The binder covers a tryptophan-rich surface of a SnoaL-like domain-containing protein from Halioglobus sp. HI00S01, where a helix, several strands and their neighbouring loops meet. All structures and changes in binding described here are predictions, not measurements.

Target sequence: MGYHMAKSFLEPQAFDCSYKPSEAEKKIPEQLADKWSQGDTDALAMLWADNVKYESWVGIGKIRSVYQEIFDCTTNRKLVIRSTEWTRDPVTVTGEAMLYATGCGWWPEGKLFKYSLTLNAAGEIDQMFWWWRDEFQVASL

Starting binder, a 64-residue minibinder: SYEEEVEETLEKLRELKKKYKGTGVFEMMVIFLKHEVLSIMAEGKFPEEKQIEILKEFLEIVNN

The binder's second helix makes most of the contacts, with some help from its first. Residues numbered 54 or higher below belong to the target, and all lower ones to the binder. Each design adds mutations to the baseline, the best design so far, and is compared with it.

The first design combines T23->N, at a loop residue that grazes the target's E69, with I31->H, where the second helix rests on E55 and W57. Given these mutations, the variant is expected to fall far short of the baseline in binding. N23 still only grazes E69, while H31 keeps E55 but loses W57. A polar ring may cover that tryptophan less well than isoleucine does.

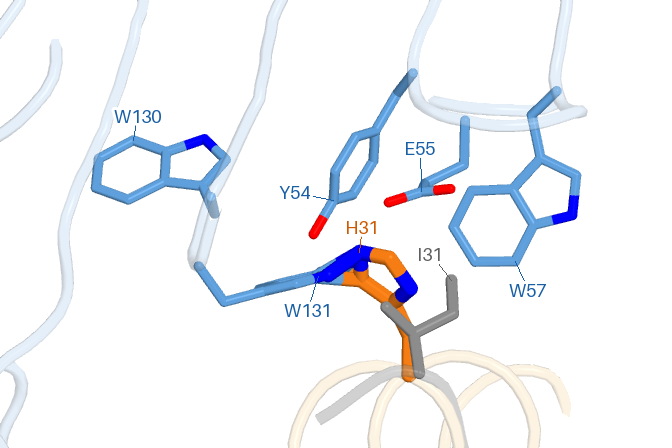
I31->H near the target's E55 and W57, with the old side chain gray, the new one orange and target residues blue. Only one of the repeated predictions is pictured each time, with dashes for its possible hydrogen bonds; the text follows the consensus of the predictions, so the two can differ.

G24->W replaces a glycine whose backbone hydrogen-bonds to E69, and M29->Q a methionine lying against G105, W106 and W107. If tested, this design is predicted to come out far behind the baseline. The model cannot place it reliably, so crowding at 24 and lost hydrophobic contact at 29 are only possibilities.

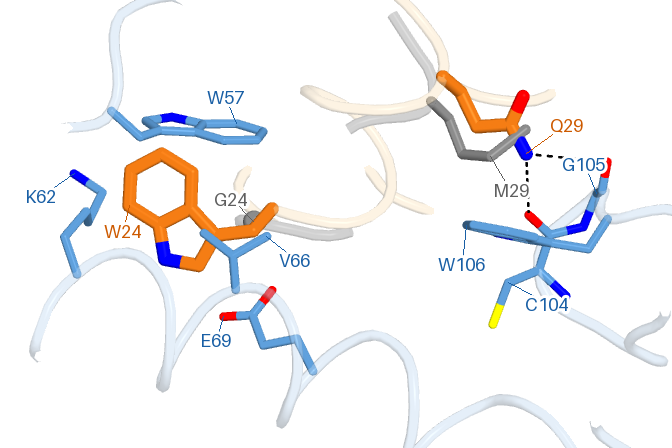
G24->W and M29->Q with the target's E69, G105 and W106.

L16->T changes a first-helix residue touching G105, and T23->Y revisits the loop beside E69. Per the model, the pair probably lowers affinity sharply. Y23 leans on E69, but T16 hardly reaches C104, and the binder's V25 loses its packing against E69, C73 and C104. The start of the second helix seems to be unseated.

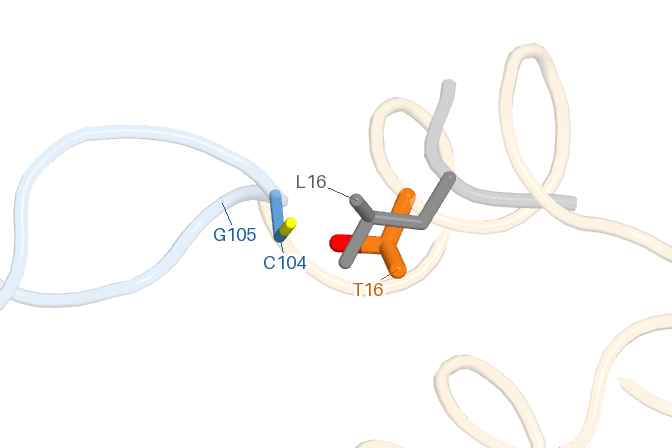
L16->T beside the target's C104 and G105.

G24->S adds a small side chain where the backbone bonds to E69, while S39->T alters a residue just within reach of W132. The predicted effect on binding is negative. S24 keeps the bond and meets V66, and T39 settles against W132, but the binder's E27 loses its salt bridge to K62. That loss may outweigh the added packing.

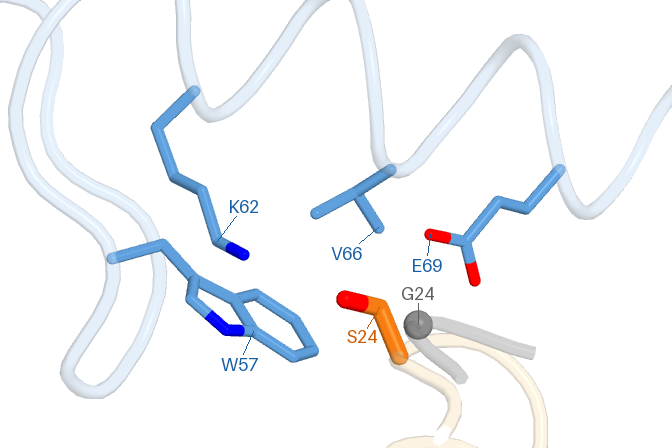
G24->S near the target's K62, V66 and E69.

G24->R changes the same glycine by E69, together with A42->P, where alanine touches Q137. These mutations make predicted binding weaker. R24 retains the backbone bond and lies along K62, S65, V66 and E69, but brings positive charge close to K62, and E27 again loses its bridge. P42 only brushes E135, and proline could also disturb the helix.

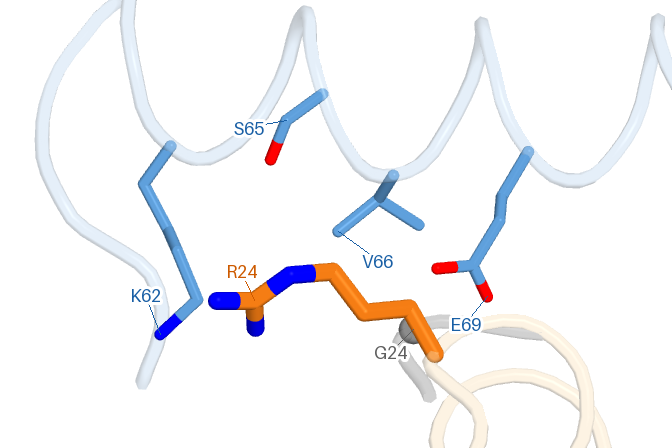
G24->R among the target's K62, S65, V66 and E69.

K12->A removes a first-helix lysine bonded to the backbone of G105, and F32->Y adds a hydroxyl to a ring nestled among W106, W107, F113 and W132. By the model's reckoning, this is a much weaker binder than the baseline. A12 makes no lasting contact and Y32 loses W107. The binder's E36 exchanges its K111 salt bridge for a hydrogen bond to W132, and E5 pairs with R133. Burying a hydroxyl without a partner may be costly, though the lysine's loss could also matter.

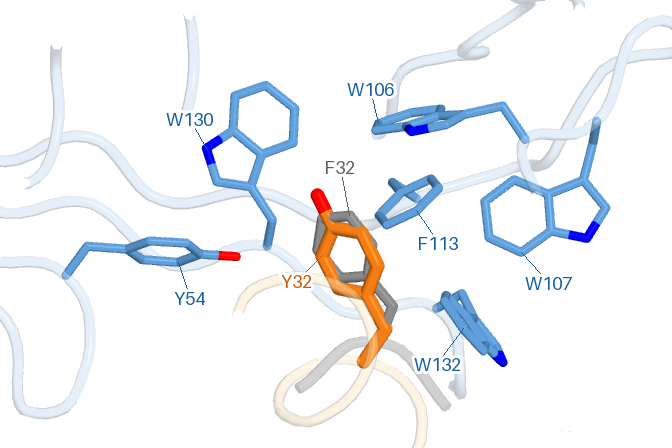
F32->Y among the target's W106, W107, F113 and W132.

L38->F and A42->K change residues near Q137, which leucine skims and alanine touches. The variant is expected to roughly equal the baseline in binding. F38 finds V138, while K42 makes only glancing contact with D134, E135 and Q137. This edge of the interface looks tolerant, and neither mutation is kept.

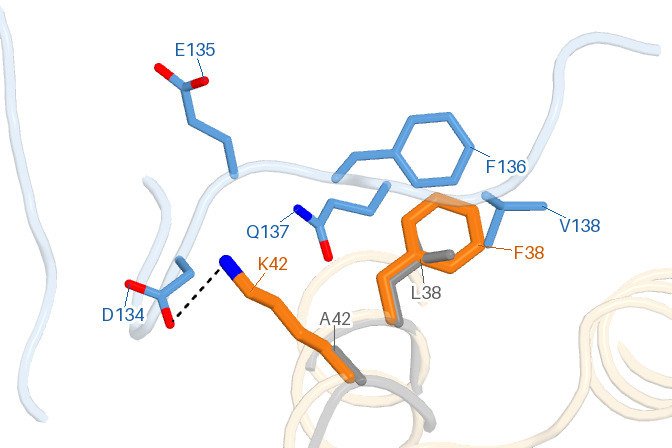
A42->K and L38->F along the target's D134 to V138.

E27->V replaces a glutamate that hydrogen-bonds to W57 and pairs with K62, and H35->L a histidine resting on W131 and W132. If tested, the design is predicted to land well behind the baseline. Both new residues still touch those tryptophans, but the polar bonds at 27 vanish, and the binder's M28 loses V66 and Y67 while I31 loses W57. Hydrophobic contact alone apparently cannot replace the polar anchoring.

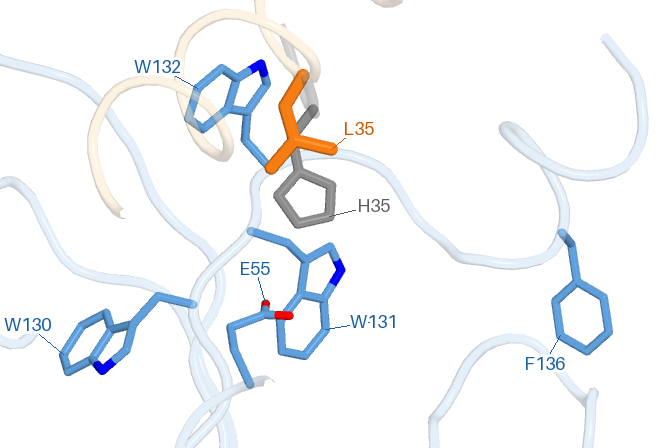
H35->L near the target's E55, W131 and W132.

M28->Q changes a methionine surrounded by Y54, W57, V66, Y67 and I70, while S39->Y enlarges the serine at the fringe of W132. Per the model, the pair probably boosts affinity, and both mutations enter the baseline. Q28 hydrogen-bonds to Y54 and touches W57, I70 and W106, and Y39 spreads over W132, R133 and V138. Giving a tyrosine hydroxyl a partner and covering more surface could each help.

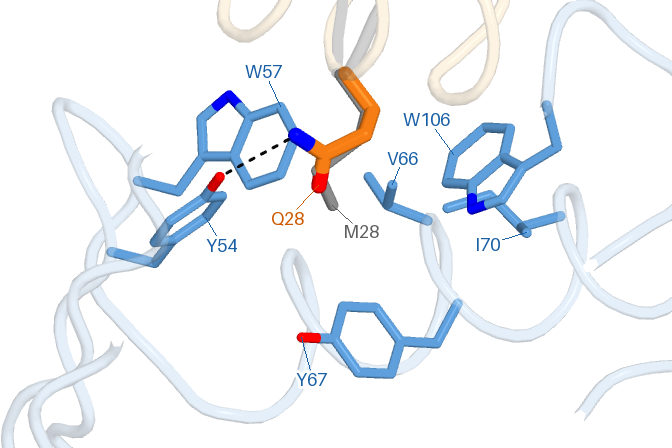
M28->Q among the target's Y54, W57, I70 and W106.

E27->R reverses the charge paired with K62, and Q28->R replaces the glutamine bonded to Y54. The computed effect on binding is strongly negative. No dependable binding position emerges, but repulsion from K62 and a large charge forced among aromatic rings are plausible causes.

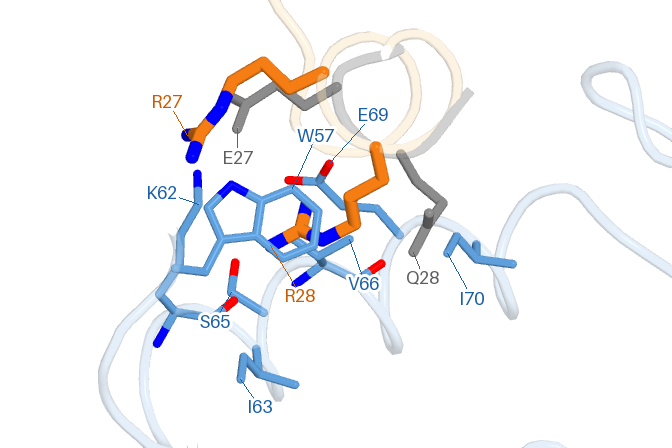
Q28->R and E27->R, overlaid on the baseline's pose, near the target's W57, K62 and I70.

K12->R alters the lysine bonded to G105, and F32->V shrinks the residue touching W106, W107 and F113. These mutations make predicted binding much weaker. The modelled complex is too uncertain to show contacts. Since arginine keeps the charge, an underfilled aromatic pocket is the likelier explanation.

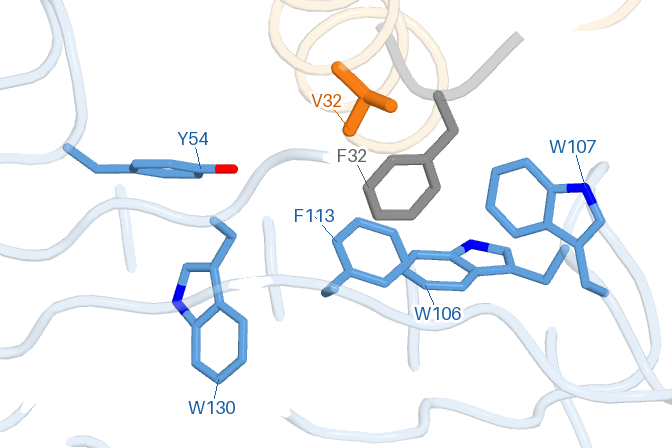
F32->V near the target's W106, W107 and F113.

Y20->D replaces a first-helix tyrosine against C104, and E36->M a glutamate that pairs with K111 and touches W132. By the model's reckoning, the variant binds far more weakly than the baseline. D20 has no consistent contact, and the binder's Q28 loses W106. M36 touches W107 and W132 but cannot form a salt bridge, so the added hydrophobic contact may be a poor trade.

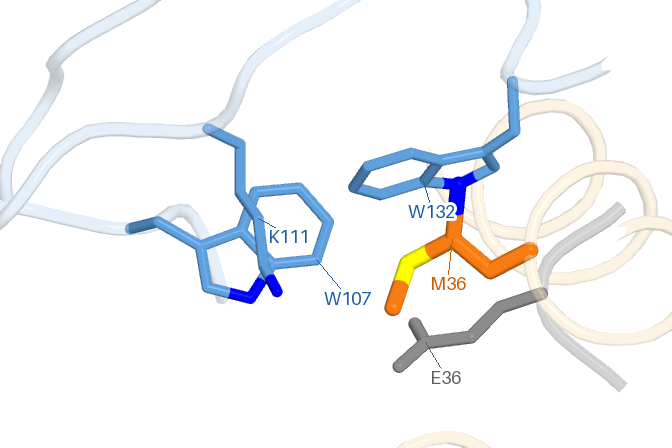
E36->M with the target's W107, K111 and W132.

M29->N shortens the residue lying over G105 to W107, and Y39->M removes the ring covering W132, R133 and V138. Given both, the variant is expected to fall short of the baseline in binding. N29 hydrogen-bonds to W106 and the backbone of C104 but gives up methionine's packing, and M39 touches only R133 and F136. These positions seem to need broad coverage more than extra polar bonds.

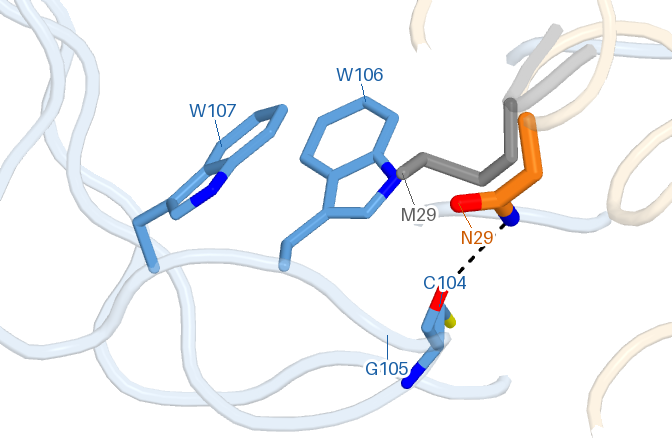
M29->N beside the target's C104 to W107.

Y20->I changes the tyrosine on C104, and I31->Y the isoleucine on E55 and W57. If tested, this design is predicted to trail the baseline by a wide margin. I20 keeps C104 and Y31 hydrogen-bonds to E55, but the W57 contact goes, as it did with histidine. The binder's E27 also loses its bridge to K62 and Q28 its packing on Y54, suggesting that a ring at 31 displaces the helix.

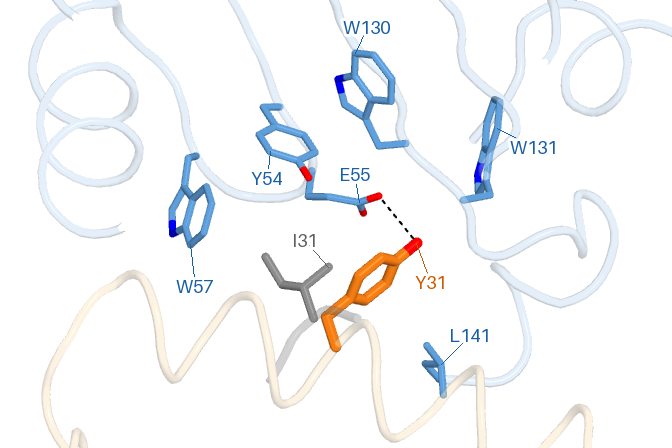
I31->Y near the target's Y54, E55 and W57.

L38->W enlarges a residue that skims V138, while Y39->D replaces the ring on W132, R133 and V138. Per the model, the pair probably lowers affinity. W38 finds no stable partner and D39 retains only R133. As with methionine, the lost coverage at 39 is a likely cost.

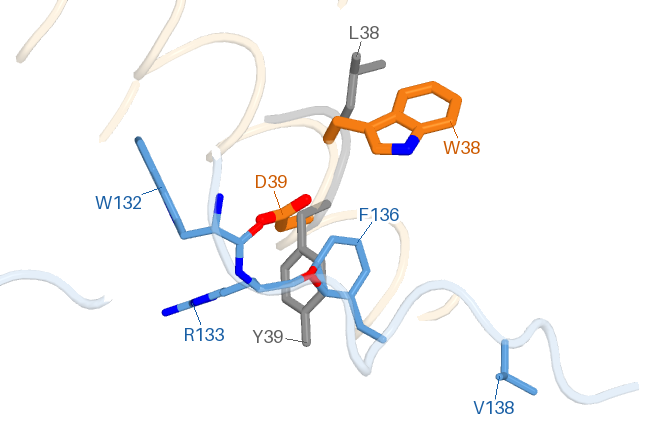
Y39->D and L38->W near the target's W132, R133 and V138.

V25->W changes a valine tucked among E69, I70, C73 and C104, and E36->V the glutamate by K111 and W132. The predicted effect on binding is heavily negative. The model settles on no clear arrangement. Tryptophan may overfill the valine's niche, and the charge at 36 is lost again.

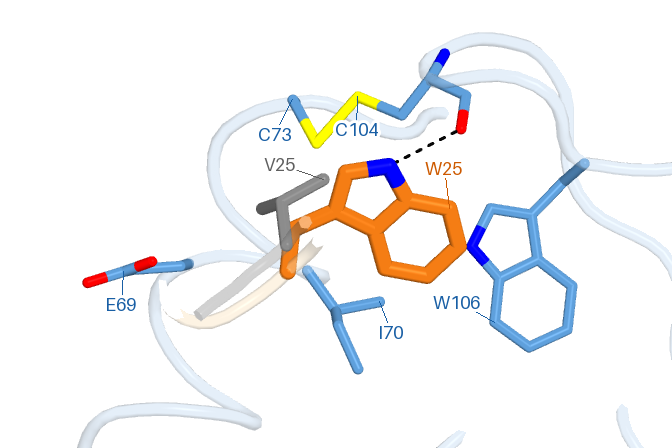
V25->W among the target's E69, I70, C73 and C104.

M29->W enlarges the residue over G105 to W107, and H35->K replaces a histidine that, in this baseline, touches W131 and hydrogen-bonds to E55 and E135. These mutations make predicted binding stronger, and both are carried forward. W29 keeps the packing and adds a hydrogen bond to the backbone of C104, offering both where asparagine offered only polar bonds. K35 lies on W131 and forms a salt bridge with E55. The binder's F32 gains a backbone bond to W131, and together these gains appear to outweigh K12 and L16 leaving G105.

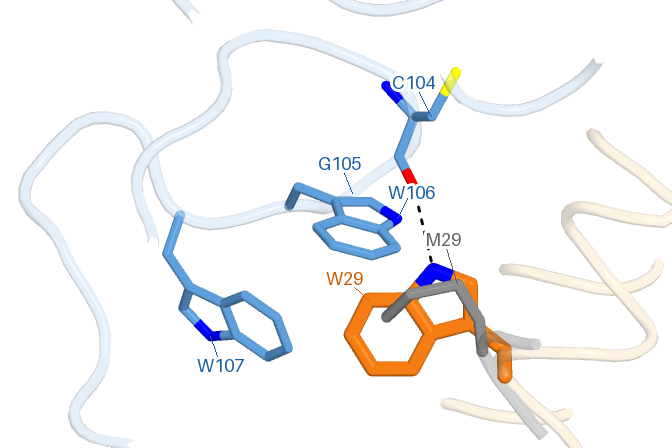
M29->W against the target's C104 to W107.

Y20->W enlarges the ring on C104, and K35->Q neutralizes the partner of E55. By the model's reckoning, this is a weaker binder than the baseline. W20 adds C73, and Q35 bonds to the backbone of W130 while touching W131 and F136. However, the E55 salt bridge and the bond between F32 and W131 disappear, which suggests the charge at 35 is useful.

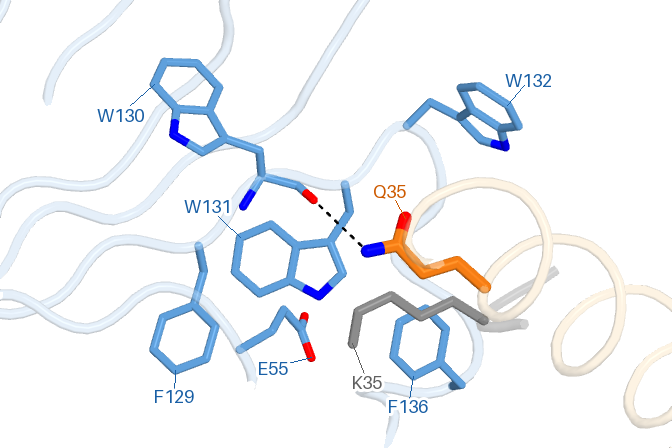
K35->Q near the target's E55, W130 and W131.

Y20->N shrinks the residue on C104, while F32->W enlarges the ring among W106, W107, F113, W131 and W132. Given these mutations, the variant is expected to surpass the baseline in binding, and both are kept. N20 scarcely meets C104. W32 loses W107 but keeps its other neighbours and gains hydrogen bonds to Y54 and the backbone of W130, while K12 regains G105. Unlike tyrosine, tryptophan finds polar partners here, which probably explains the gain, although neither mutation is tried alone.

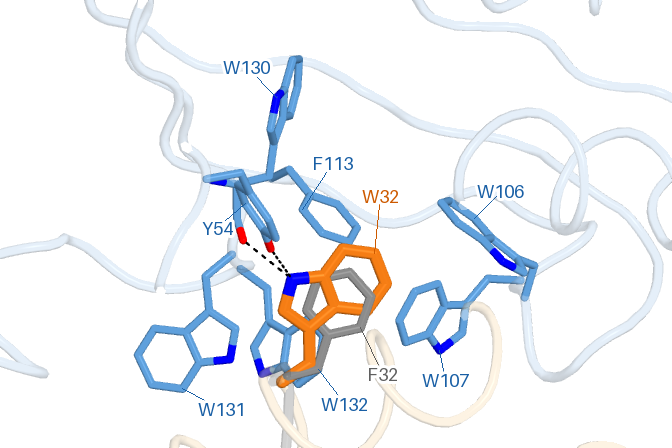
F32->W among the target's Y54, W106, F113 and W130 to W132.

This last design is the best overall. It carries Y20->N, M28->Q, M29->W, F32->W, H35->K and S39->Y, has a confidently modelled interface, and is predicted to bind far better than the starting binder.

Final binder: SYEEEVEETLEKLRELKKKNKGTGVFEQWVIWLKKEVLYIMAEGKFPEEKQIEILKEFLEIVNN

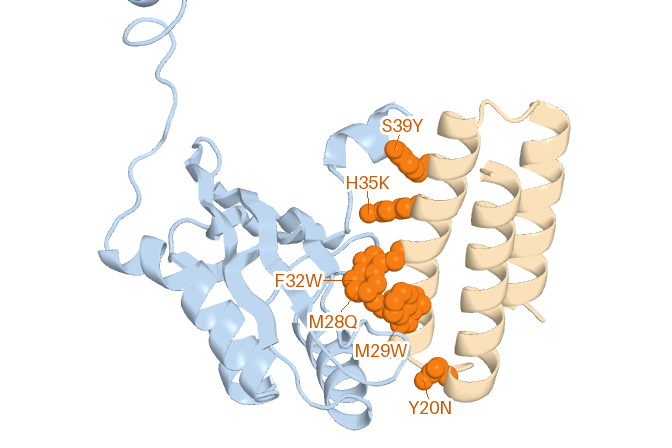
The final complex, with the target pale blue, the binder pale orange and side chains that differ from the start as orange spheres.

The predictions favor a helix that fills this target's aromatic surface while supplying hydrogen bonds within it. Since mutations always come in pairs, each preference is an inference. The core favors tryptophan at 29 over the G105 to W107 loop, tryptophan at 32 beside W106 and F113, and glutamine at 28 bonded to Y54. Glycine at 24 and valine at 25 suit the close approach to E69, and isoleucine at 31 covers W57. Around these, the predictions favor glutamate at 27 for K62, lysine at 35 for E55, glutamate at 36 near W132 and R133, and tyrosine at 39 against R133. Positions 38 and 42 appear to contribute less. The changes to avoid are added bulk at 24 or 25, positive charge near K62, polar rings at 31, smaller side chains at 29, 32 or 39, and hydrophobic replacements for the residues that form salt bridges.